The starting design was an antibody Fv modelled against a glycosyl hydrolase 115 C-terminal domain-containing protein from an unclassified Bacteroides. Nothing described here was made or assayed, so all structures and binding effects are predictions.

Target, possibly a single domain: MGSFTIEGYGGVSVILRVPVRNPTEAIKQKVNGFIESNGYVSMEAENYTRSVDRPPVSWLRIPGLGRTLSGITPVPVTYPAQETAGDGPRLEYQVHLFSSGEIKIRAYLFPTLDFHYSGGLKYTISIDDEDLQIINIHEGATNRVWEQWLRNNINLQVSKHYADRPGDHTVKFWMVDPGIVLEKLEVVTGESKAIFLGPAESHYQSEAEGK

Starting design: VH: QVQLQQSGADLVRPGASVKLSCTASGFTDTDATMHWVKQRPEQGLEWIGRIRPTTGDTKYAPKFQDKATLTADTSSNTAYLQLSSLTSEDTAVYYCGRYFSLDSWGQGTTLTVSS VL: DIVMTQSQKLMSTSVGDRVSITCKASQIVDQQVAWYQQKPGQSPKPLIYLASLRHTGVPDRFTGSGSGTDFTLTINNVQSDDLADYFCLQAKNGRATFGAGTKLELK

Folding the sequences together gives this model.
Amino acid sequence: MGSFTIEGYGGVSVILRVPVRNPTEAIKQKVNGFIESNGYVSMEAENYTRSVDRPPVSWLRIPGLGRTLSGITPVPVTYPAQETAGDGPRLEYQVHLFSSGEIKIRAYLFPTLDFHYSGGLKYTISIDDEDLQIINIHEGATNRVWEQWLRNNINLQVSKHYADRPGDHTVKFWMVDPGIVLEKLEVVTGESKAIFLGPAESHYQSEAEGK
Amino acid sequence: QVQLQQSGADLVRPGASVKLSCTASGFTDTDATMHWVKQRPEQGLEWIGRIRPTTGDTKYAPKFQDKATLTADTSSNTAYLQLSSLTSEDTAVYYCGRYFSLDSWGQGTTLTVSS
Amino acid sequence: DIVMTQSQKLMSTSVGDRVSITCKASQIVDQQVAWYQQKPGQSPKPLIYLASLRHTGVPDRFTGSGSGTDFTLTINNVQSDDLADYFCLQAKNGRATFGAGTKLELK
Repeated sequence: MGSFTIEGYGGVSVILRVPVRNPTEAIKQKVNGFIESNGYVSMEAENYTRSVDRPPVSWLRIPGLGRTLSGITPVPVTYPAQETAGDGPRLEYQVHLFSSGEIKIRAYLFPTLDFHYSGGLKYTISIDDEDLQIINIHEGATNRVWEQWLRNNINLQVSKHYADRPGDHTVKFWMVDPGIVLEKLEVVTGESKAIFLGPAESHYQSEAEGK
Repeated sequence: QVQLQQSGADLVRPGASVKLSCTASGFTDTDATMHWVKQRPEQGLEWIGRIRPTTGDTKYAPKFQDKATLTADTSSNTAYLQLSSLTSEDTAVYYCGRYFSLDSWGQGTTLTVSS
Repeated sequence: DIVMTQSQKLMSTSVGDRVSITCKASQIVDQQVAWYQQKPGQSPKPLIYLASLRHTGVPDRFTGSGSGTDFTLTINNVQSDDLADYFCLQAKNGRATFGAGTKLELK
């Protein structure tokens, strides 16, 4: 049995208690990262487990971007498109899944224009190092779609991935083009609606149990 | 930057087993998959398999399913390739590489199986 | 198992030429293709991954293209330093397969 505290707007918090599959002492000590519950893992962009810079490129936190959330963006914005996979600039999010098989990753992005005139700004995303996918955040954007993104302060992108087993995995989000601003990632393993701000951030547990 | 340092050349008898190593330095990504590639003299590259060090999960090419065993030690950033029941067909240079993009390669280990 | 076919085993070229090396997958591999350069006695050097993205330090005269099953590595303005073996790799579904390689040499 484990418990989670969920923080909402206005300082409201809720303790959520969930059963843990095979809750042995070893599982508690070996679980590291954001924990799947209720068919998803939700992660605020700023709470990455690890960032990888590639100087002069680094990751900048933008407090209060959008309605309430911080964004994370690679800087400088004038730097050329980057190589992905391997050592490229990236954010890593450790997750612990109880599910396996086909999953989706939702990336909640701040709506930005393609100011590089590159045919759309891109990022690369994976579960672990397998089946990497390049996502163009402007692909298929009509004026009507763009207006909806601005109204909601969210450009939502979805990619399909495969988790070959339950357990510890790493979600990797690479810069391809500067100008991408990530606000939230969500791994969808069950039924979870793509609502305006996505679900509240999932519980994080580190190997150093306790704080 | 990242360097993948492989164990030295080895000479072994047919029928024996050998364990080759590959140690990463300069950048420690304990979640990076480690891959092994075989190259016989004057021949192309063959992917053997890969391991995710943090979980021990492996995938192998079918040809190597019964020949190779991949292991890893995250505390030392070292991946291992064990080859069993060696024959002359196993004489080759063996490379390790990082990620499916193989963005870093080791210097290679020459294995000679003498009759 | 997905077979990667490099139909050109040997290509002869001249400095300054444009050369295209092809690789065909037996099944759809989307963008999961990489290209490597190998010179005698050396480890392979990564050039292209995800079909079209250049690895750091690779000159822009190397260009990767294709998706699905048909992939091409193009070398514009060939230099003498580009004479090497070139291998494609597919990595769909967590398993990889190399093509047999294409040797590029001077006429």

Numbering runs sequentially along each chain. Binder residues are marked HC (heavy chain) or LC (light chain), and unmarked residues are the target's.

The Fv sat across acidic loops and their neighbouring strands. HC Arg50, Arg52 and Lys59 paired with Asp128 and Glu130, while HC Arg98 reached Asp87. HC Asp29 and Asp57 met basic residues. The light chain lay over Glu83 to Ala85 and Asp131 to Ile134. This design was the initial lead, and each candidate was built on the current lead and compared with it.

Once HC R98Q was introduced, the Fv became a weaker binder in the prediction. HC Arg98, in CDR-H3, had formed a salt bridge with Asp87. Glutamine is shorter and neutral, so losing that charge pair was a likely cause, although the candidate could not be placed reliably enough to confirm it.

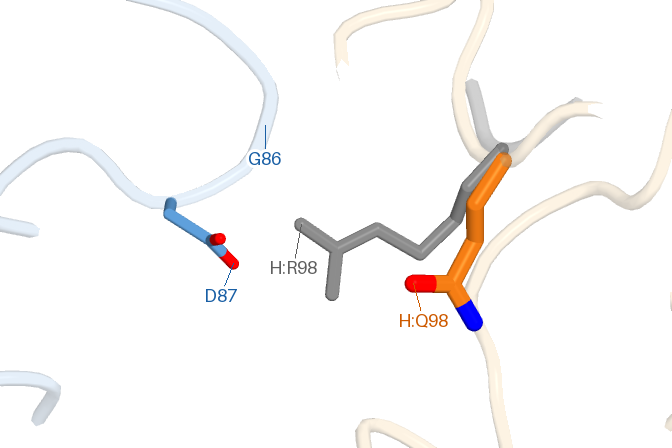
HC R98Q overlaid on the earlier pose near Gly86 and Asp87, with the old side chain gray, the new one orange and target residues blue. These views use one predicted model apiece and draw its polar contacts as dashes; the text counts only contacts that most of the models share.

The HC D29E candidate seemed, by computation, to bind far less strongly than the current lead. HC Asp29, in CDR-H1, had bridged Arg90 and Lys172 while lying close to Glu92. Glutamate keeps the charge but adds a methylene, which may have carried the carboxylate past its partners or toward Glu92. No dependable pose emerged to settle this.

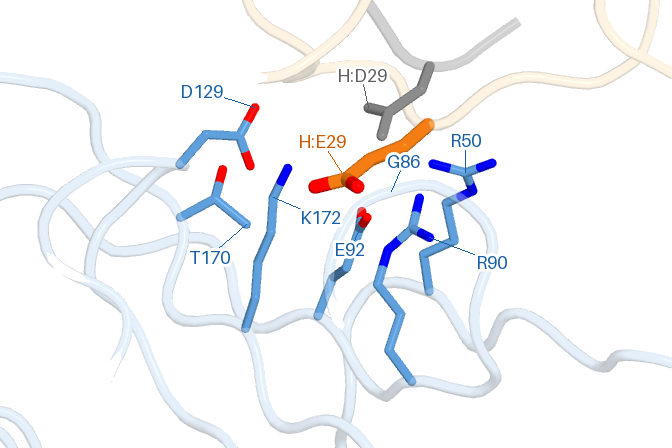
HC D29E overlaid on the earlier pose, with the target's Arg50, Arg90, Glu92 and Lys172.

With HC D29E + LC L53Y, modelled binding dropped. Besides disturbing the same salt bridges, this candidate put a larger ring in place of the CDR-L2 leucine that had rested on Ile134. The loss was milder than with HC D29E alone, but the pose was again uncertain and offered no explanation.

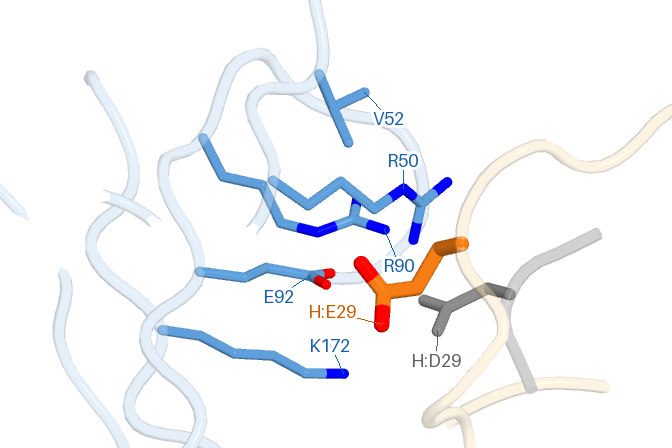
HC D29E from the paired substitution, overlaid on the earlier pose near Arg90, Glu92 and Lys172.

The predicted interaction of the HC D57K candidate lost much of the current lead's strength. HC Asp57, in CDR-H2, had lain against Arg165 and formed a salt bridge with it, despite the nearby Asp164. Lysine might have suited Asp164, but it presumably faced repulsion from Arg165. Its actual placement remained unresolved.

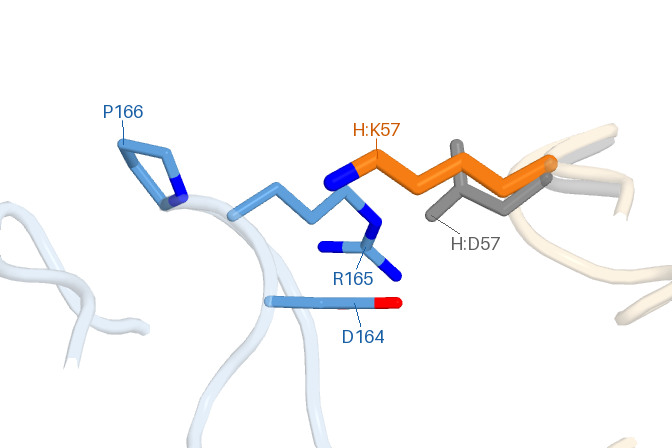
HC D57K overlaid on the earlier pose beside Asp164, Arg165 and Pro166.

Once HC D57W was introduced, the Fv was predicted to be a much tighter binder. The salt bridge disappeared, but the indole lay against Arg165 and extended over Gly167 and His169. Elsewhere, LC Tyr49 gained a hydrogen bond to Thr84. Taken with the lysine result, this suggested that the site rewarded a broad, neutral surface that clashed with neither Asp164 nor Arg165 in charge. This candidate became the current lead.

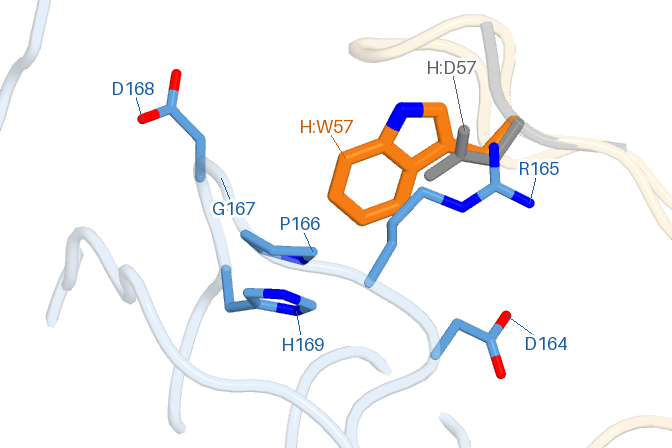
HC D57W with Asp164, Arg165, Gly167 and His169.

The HC F100N + LC H55R candidate appeared to bind more strongly in the model. In the current lead, HC Phe100 of CDR-H3 had rested on Leu132, and LC His55 of CDR-L2 had no lasting partner. The asparagine now nestled against Asp129 and hydrogen-bonded to its backbone, while the arginine formed a salt bridge with Glu83. Both plausibly suited these acidic loops, though their contributions could not be separated. Both were carried forward.

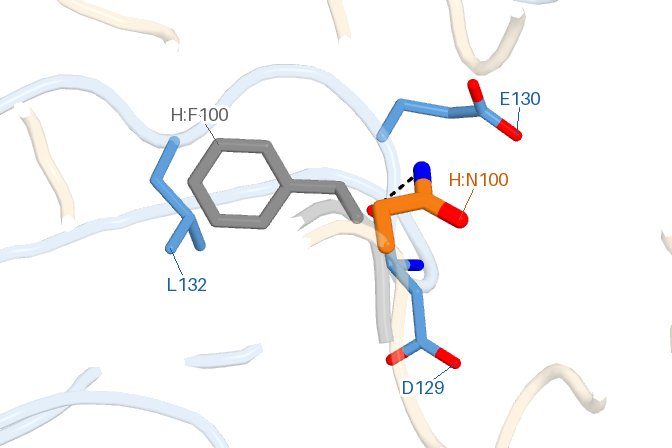
HC F100N with Asp129, Glu130 and Leu132.

With HC D31H + HC N100K, computed binding fell sharply. HC Asp31, in CDR-H1, had only grazed Asp129, and the histidine leaned on Thr170. The lysine stayed against Asp129, hydrogen-bonding backbone to backbone, and reached Asp164 for a salt bridge. These contacts looked reasonable and did not explain the loss. They also belonged to a different pose, so they were not simple additions to the existing interface.

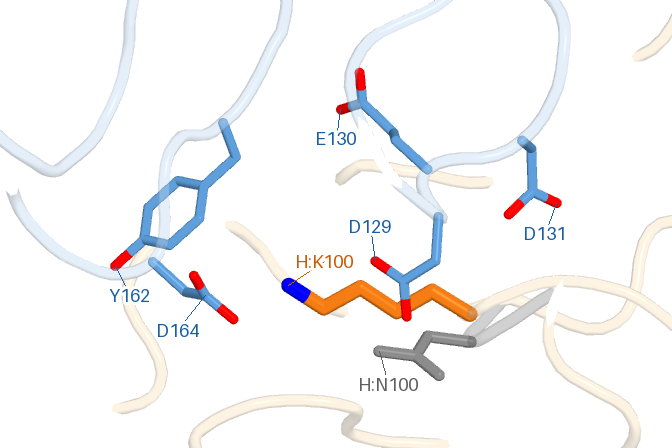
HC N100K with Asp129, Glu130 and Asp164, the earlier binder overlaid on the new pose.

The interaction modelled for HC R50I + LC R55P was far weaker than the current lead's. HC Arg50, in CDR-H2, had paired with Glu130, and LC Arg55 with Glu83. Neither isoleucine nor proline can form a salt bridge, and proline may also have strained CDR-L2. The model found no trustworthy placement, and either substitution could have dominated.

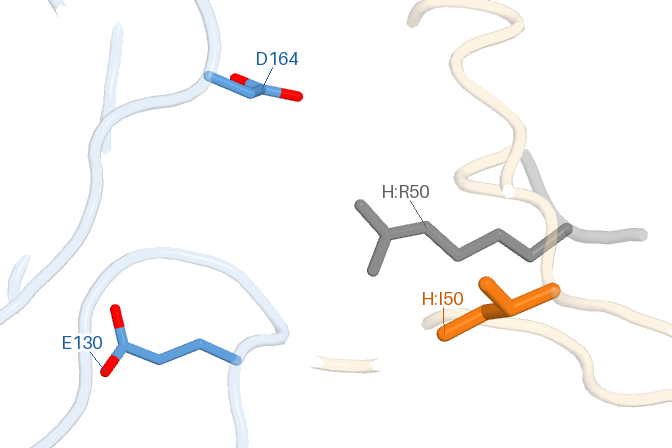
HC R50I with Glu130 and Asp164.

Once HC Y99K was introduced, the Fv became a much weaker predicted binder. HC Tyr99, in CDR-H3, had fitted against Gly86, Asp87 and Asp129 and hydrogen-bonded to Asp87. Lysine made a salt bridge with Asp87 and a hydrogen bond to the Gly86 backbone, but lost the ring's packing. HC Asp29 also lost a salt bridge to the target's Arg50, and LC Tyr49 its hydrogen bond to Thr84. Filling the space between the two loops apparently mattered more than matching their charge.

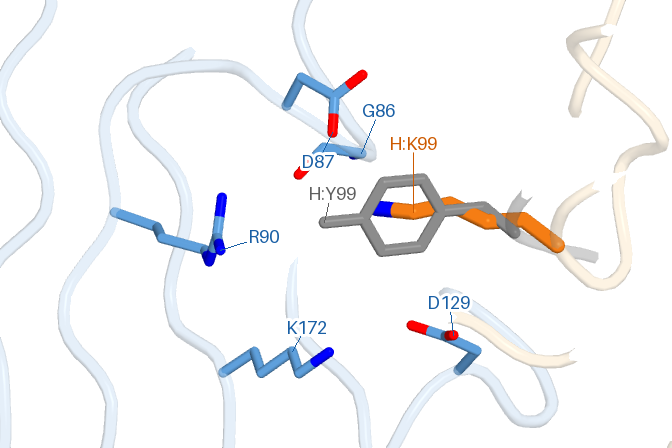
HC Y99K with Gly86, Asp87 and Asp129.

The LC R55W candidate seemed to bind about as strongly as the current lead, according to the model. Tryptophan traded the Glu83 salt bridge for packing on Glu83 and Ala85, while HC Tyr99 lost its packing on Asp87 and LC Tyr49 its hydrogen bond to Thr84. The added surface may have offset those losses, suggesting that a charge was optional here. The arginine was kept.

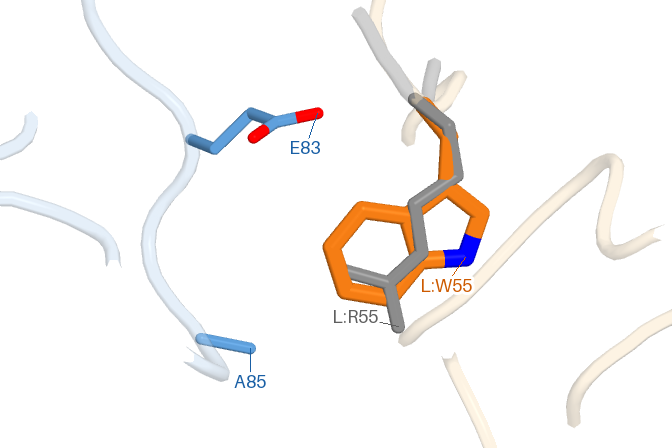
LC R55W with Glu83 and Ala85.

With HC T54K + LC Q32G + LC L50Y + LC N93H, predicted binding rose. In CDR-H2, HC Thr54 had lacked a stable contact, whereas lysine reached far enough to hydrogen-bond to Gln94. In CDR-L1, glycine gave up the packing of LC Gln32 on Asp131 and its hydrogen bond to the Leu132 backbone. In CDR-L2, LC Leu50 had covered Leu132 and Ile134, whereas tyrosine covered Gln133 and Ile134 and hydrogen-bonded to the Ile134 backbone. In CDR-L3, histidine kept the backbone hydrogen bond of LC Asn93 to Asp131, added one through its side chain and leaned on Tyr162.

Elsewhere, HC Asp31 gained a hydrogen bond to Thr170 and HC Arg52 settled against Asp128, while HC Asp29 lost its salt bridge with Lys172. Rings that both pack and hydrogen-bond plausibly suited these partly polar strands, but no single substitution could be credited. All four entered the current lead.

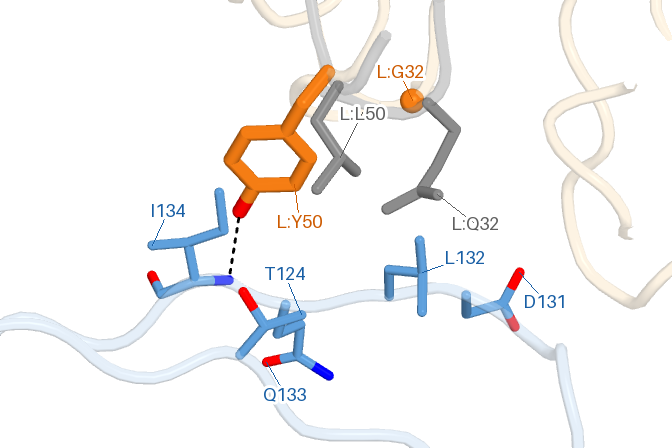
LC L50Y and LC Q32G with Asp131, Leu132, Gln133 and Ile134.

The computed interaction of HC R50K + LC R55Y lost a great deal of strength, and no convincing pose was found. The original arginines had paired with Glu130 and Glu83. Since tryptophan had been tolerated at LC position 55, suspicion fell more on the lysine, which keeps the charge but lacks arginine's reach and forked hydrogen bonding. Neither substitution was tried alone, however.

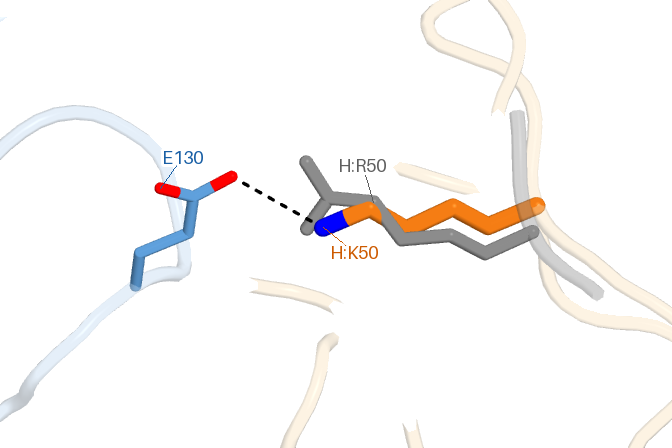
HC R50K with Glu130.

Once HC R52Q + HC Y99R + LC Y50T + LC G94A were introduced, the Fv was expected to bind far more weakly. HC Arg52, in CDR-H2, had formed a salt bridge with Asp128 and hydrogen bonds to Thr170 and the Asp168 backbone, a network glutamine was unlikely to sustain. The candidate also removed the tyrosine rings lying against Gly86 and Asp129 and against Gln133 and Ile134. Alanine added a methyl where the LC Gly94 backbone had bonded to Glu130. With the pose in doubt, the loss could not be apportioned.

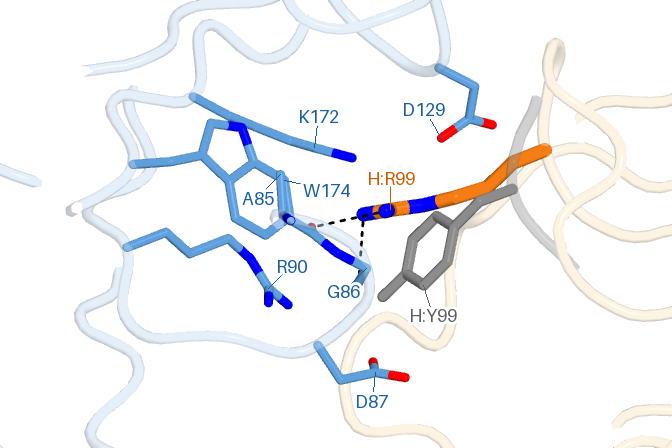
HC Y99R with Gly86, Asp87, Arg90 and Asp129.

The HC F27L + HC T33K + HC R50L + HC R98K candidate seemed to bind much less strongly in the prediction. In CDR-H1, HC Phe27 had rested on Val52 and Asp87, and HC Thr33 had held Asp129 through backbone and side-chain hydrogen bonds. Leucine offered less surface, and lysine may have been too long for the threonine's site. The other substitutions removed the Glu130 salt bridge and altered the partner of Asp87. No reliable pose showed which mattered most.

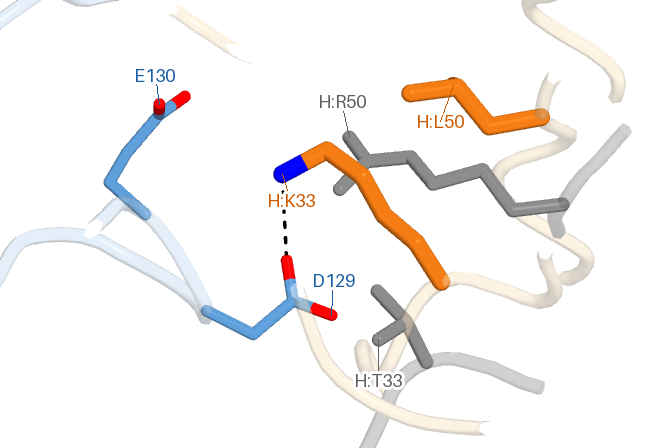
HC T33K and HC R50L with Asp129 and Glu130.

With HC D103S, modelled binding held steady. HC Asp103, in CDR-H3, had only brushed Gly86 and Asp87, and serine made no persistent contact. HC Lys59 gained a salt bridge with Glu130 and HC Tyr99 a hydrogen bond to the Gly86 backbone, while HC Asn100 and LC Gly94 lost hydrogen bonds to Glu130. The position appeared peripheral, and the substitution was not kept.

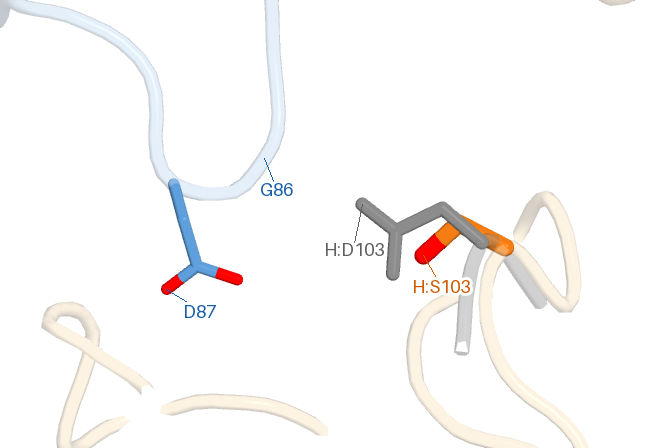
HC D103S with Gly86 and Asp87.

The best design overall carried HC T54K + HC D57W + HC F100N + LC Q32G + LC L50Y + LC H55R + LC N93H. It was predicted to bind far more strongly than the starting design, with a confidently modelled interface.

Final design: VH: QVQLQQSGADLVRPGASVKLSCTASGFTDTDATMHWVKQRPEQGLEWIGRIRPKTGWTKYAPKFQDKATLTADTSSNTAYLQLSSLTSEDTAVYYCGRYNSLDSWGQGTTLTVSS VL: DIVMTQSQKLMSTSVGDRVSITCKASQIVDQGVAWYQQKPGQSPKPLIYYASLRRTGVPDRFTGSGSGTDFTLTINNVQSDDLADYFCLQAKHGRATFGAGTKLELK

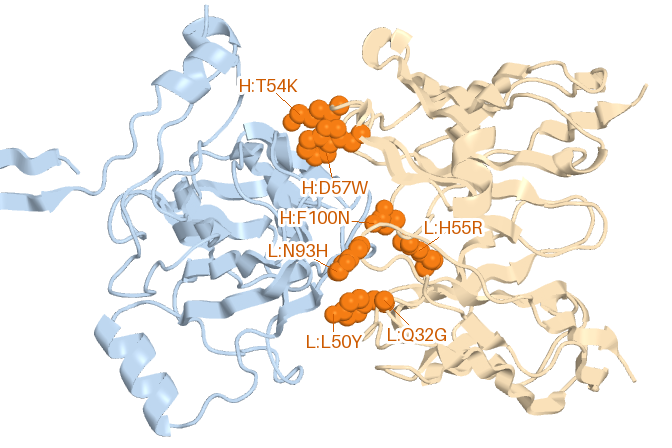
The final complex, with the target pale blue, the binder pale orange and side chains that differ from the start as orange spheres.

For this target, the predictions favored arginines facing the acidic loops: HC Arg98 at Asp87 and, on evidence from combined substitutions, HC Arg50 at Glu130 and HC Arg52 at Asp128. They favored a short acid at HC position 29, beside Arg90. Aromatic rings were preferred at HC position 57, over Arg165 to His169, and at HC position 99, between Gly86 and Asp129.

Less individually certain were the small polar HC Thr33 and HC Asn100 at Asp129, HC Lys54 at Gln94, and the hydrogen-bonding rings of LC Tyr50 at Ile134 and LC His93 at Asp131. LC position 55 accepted arginine or tryptophan, and HC position 103 aspartate or serine. The predictions argued against lengthening HC Asp29, removing the heavy-chain arginines, or placing lysine at HC position 57 or 99 merely because an acid lay nearby.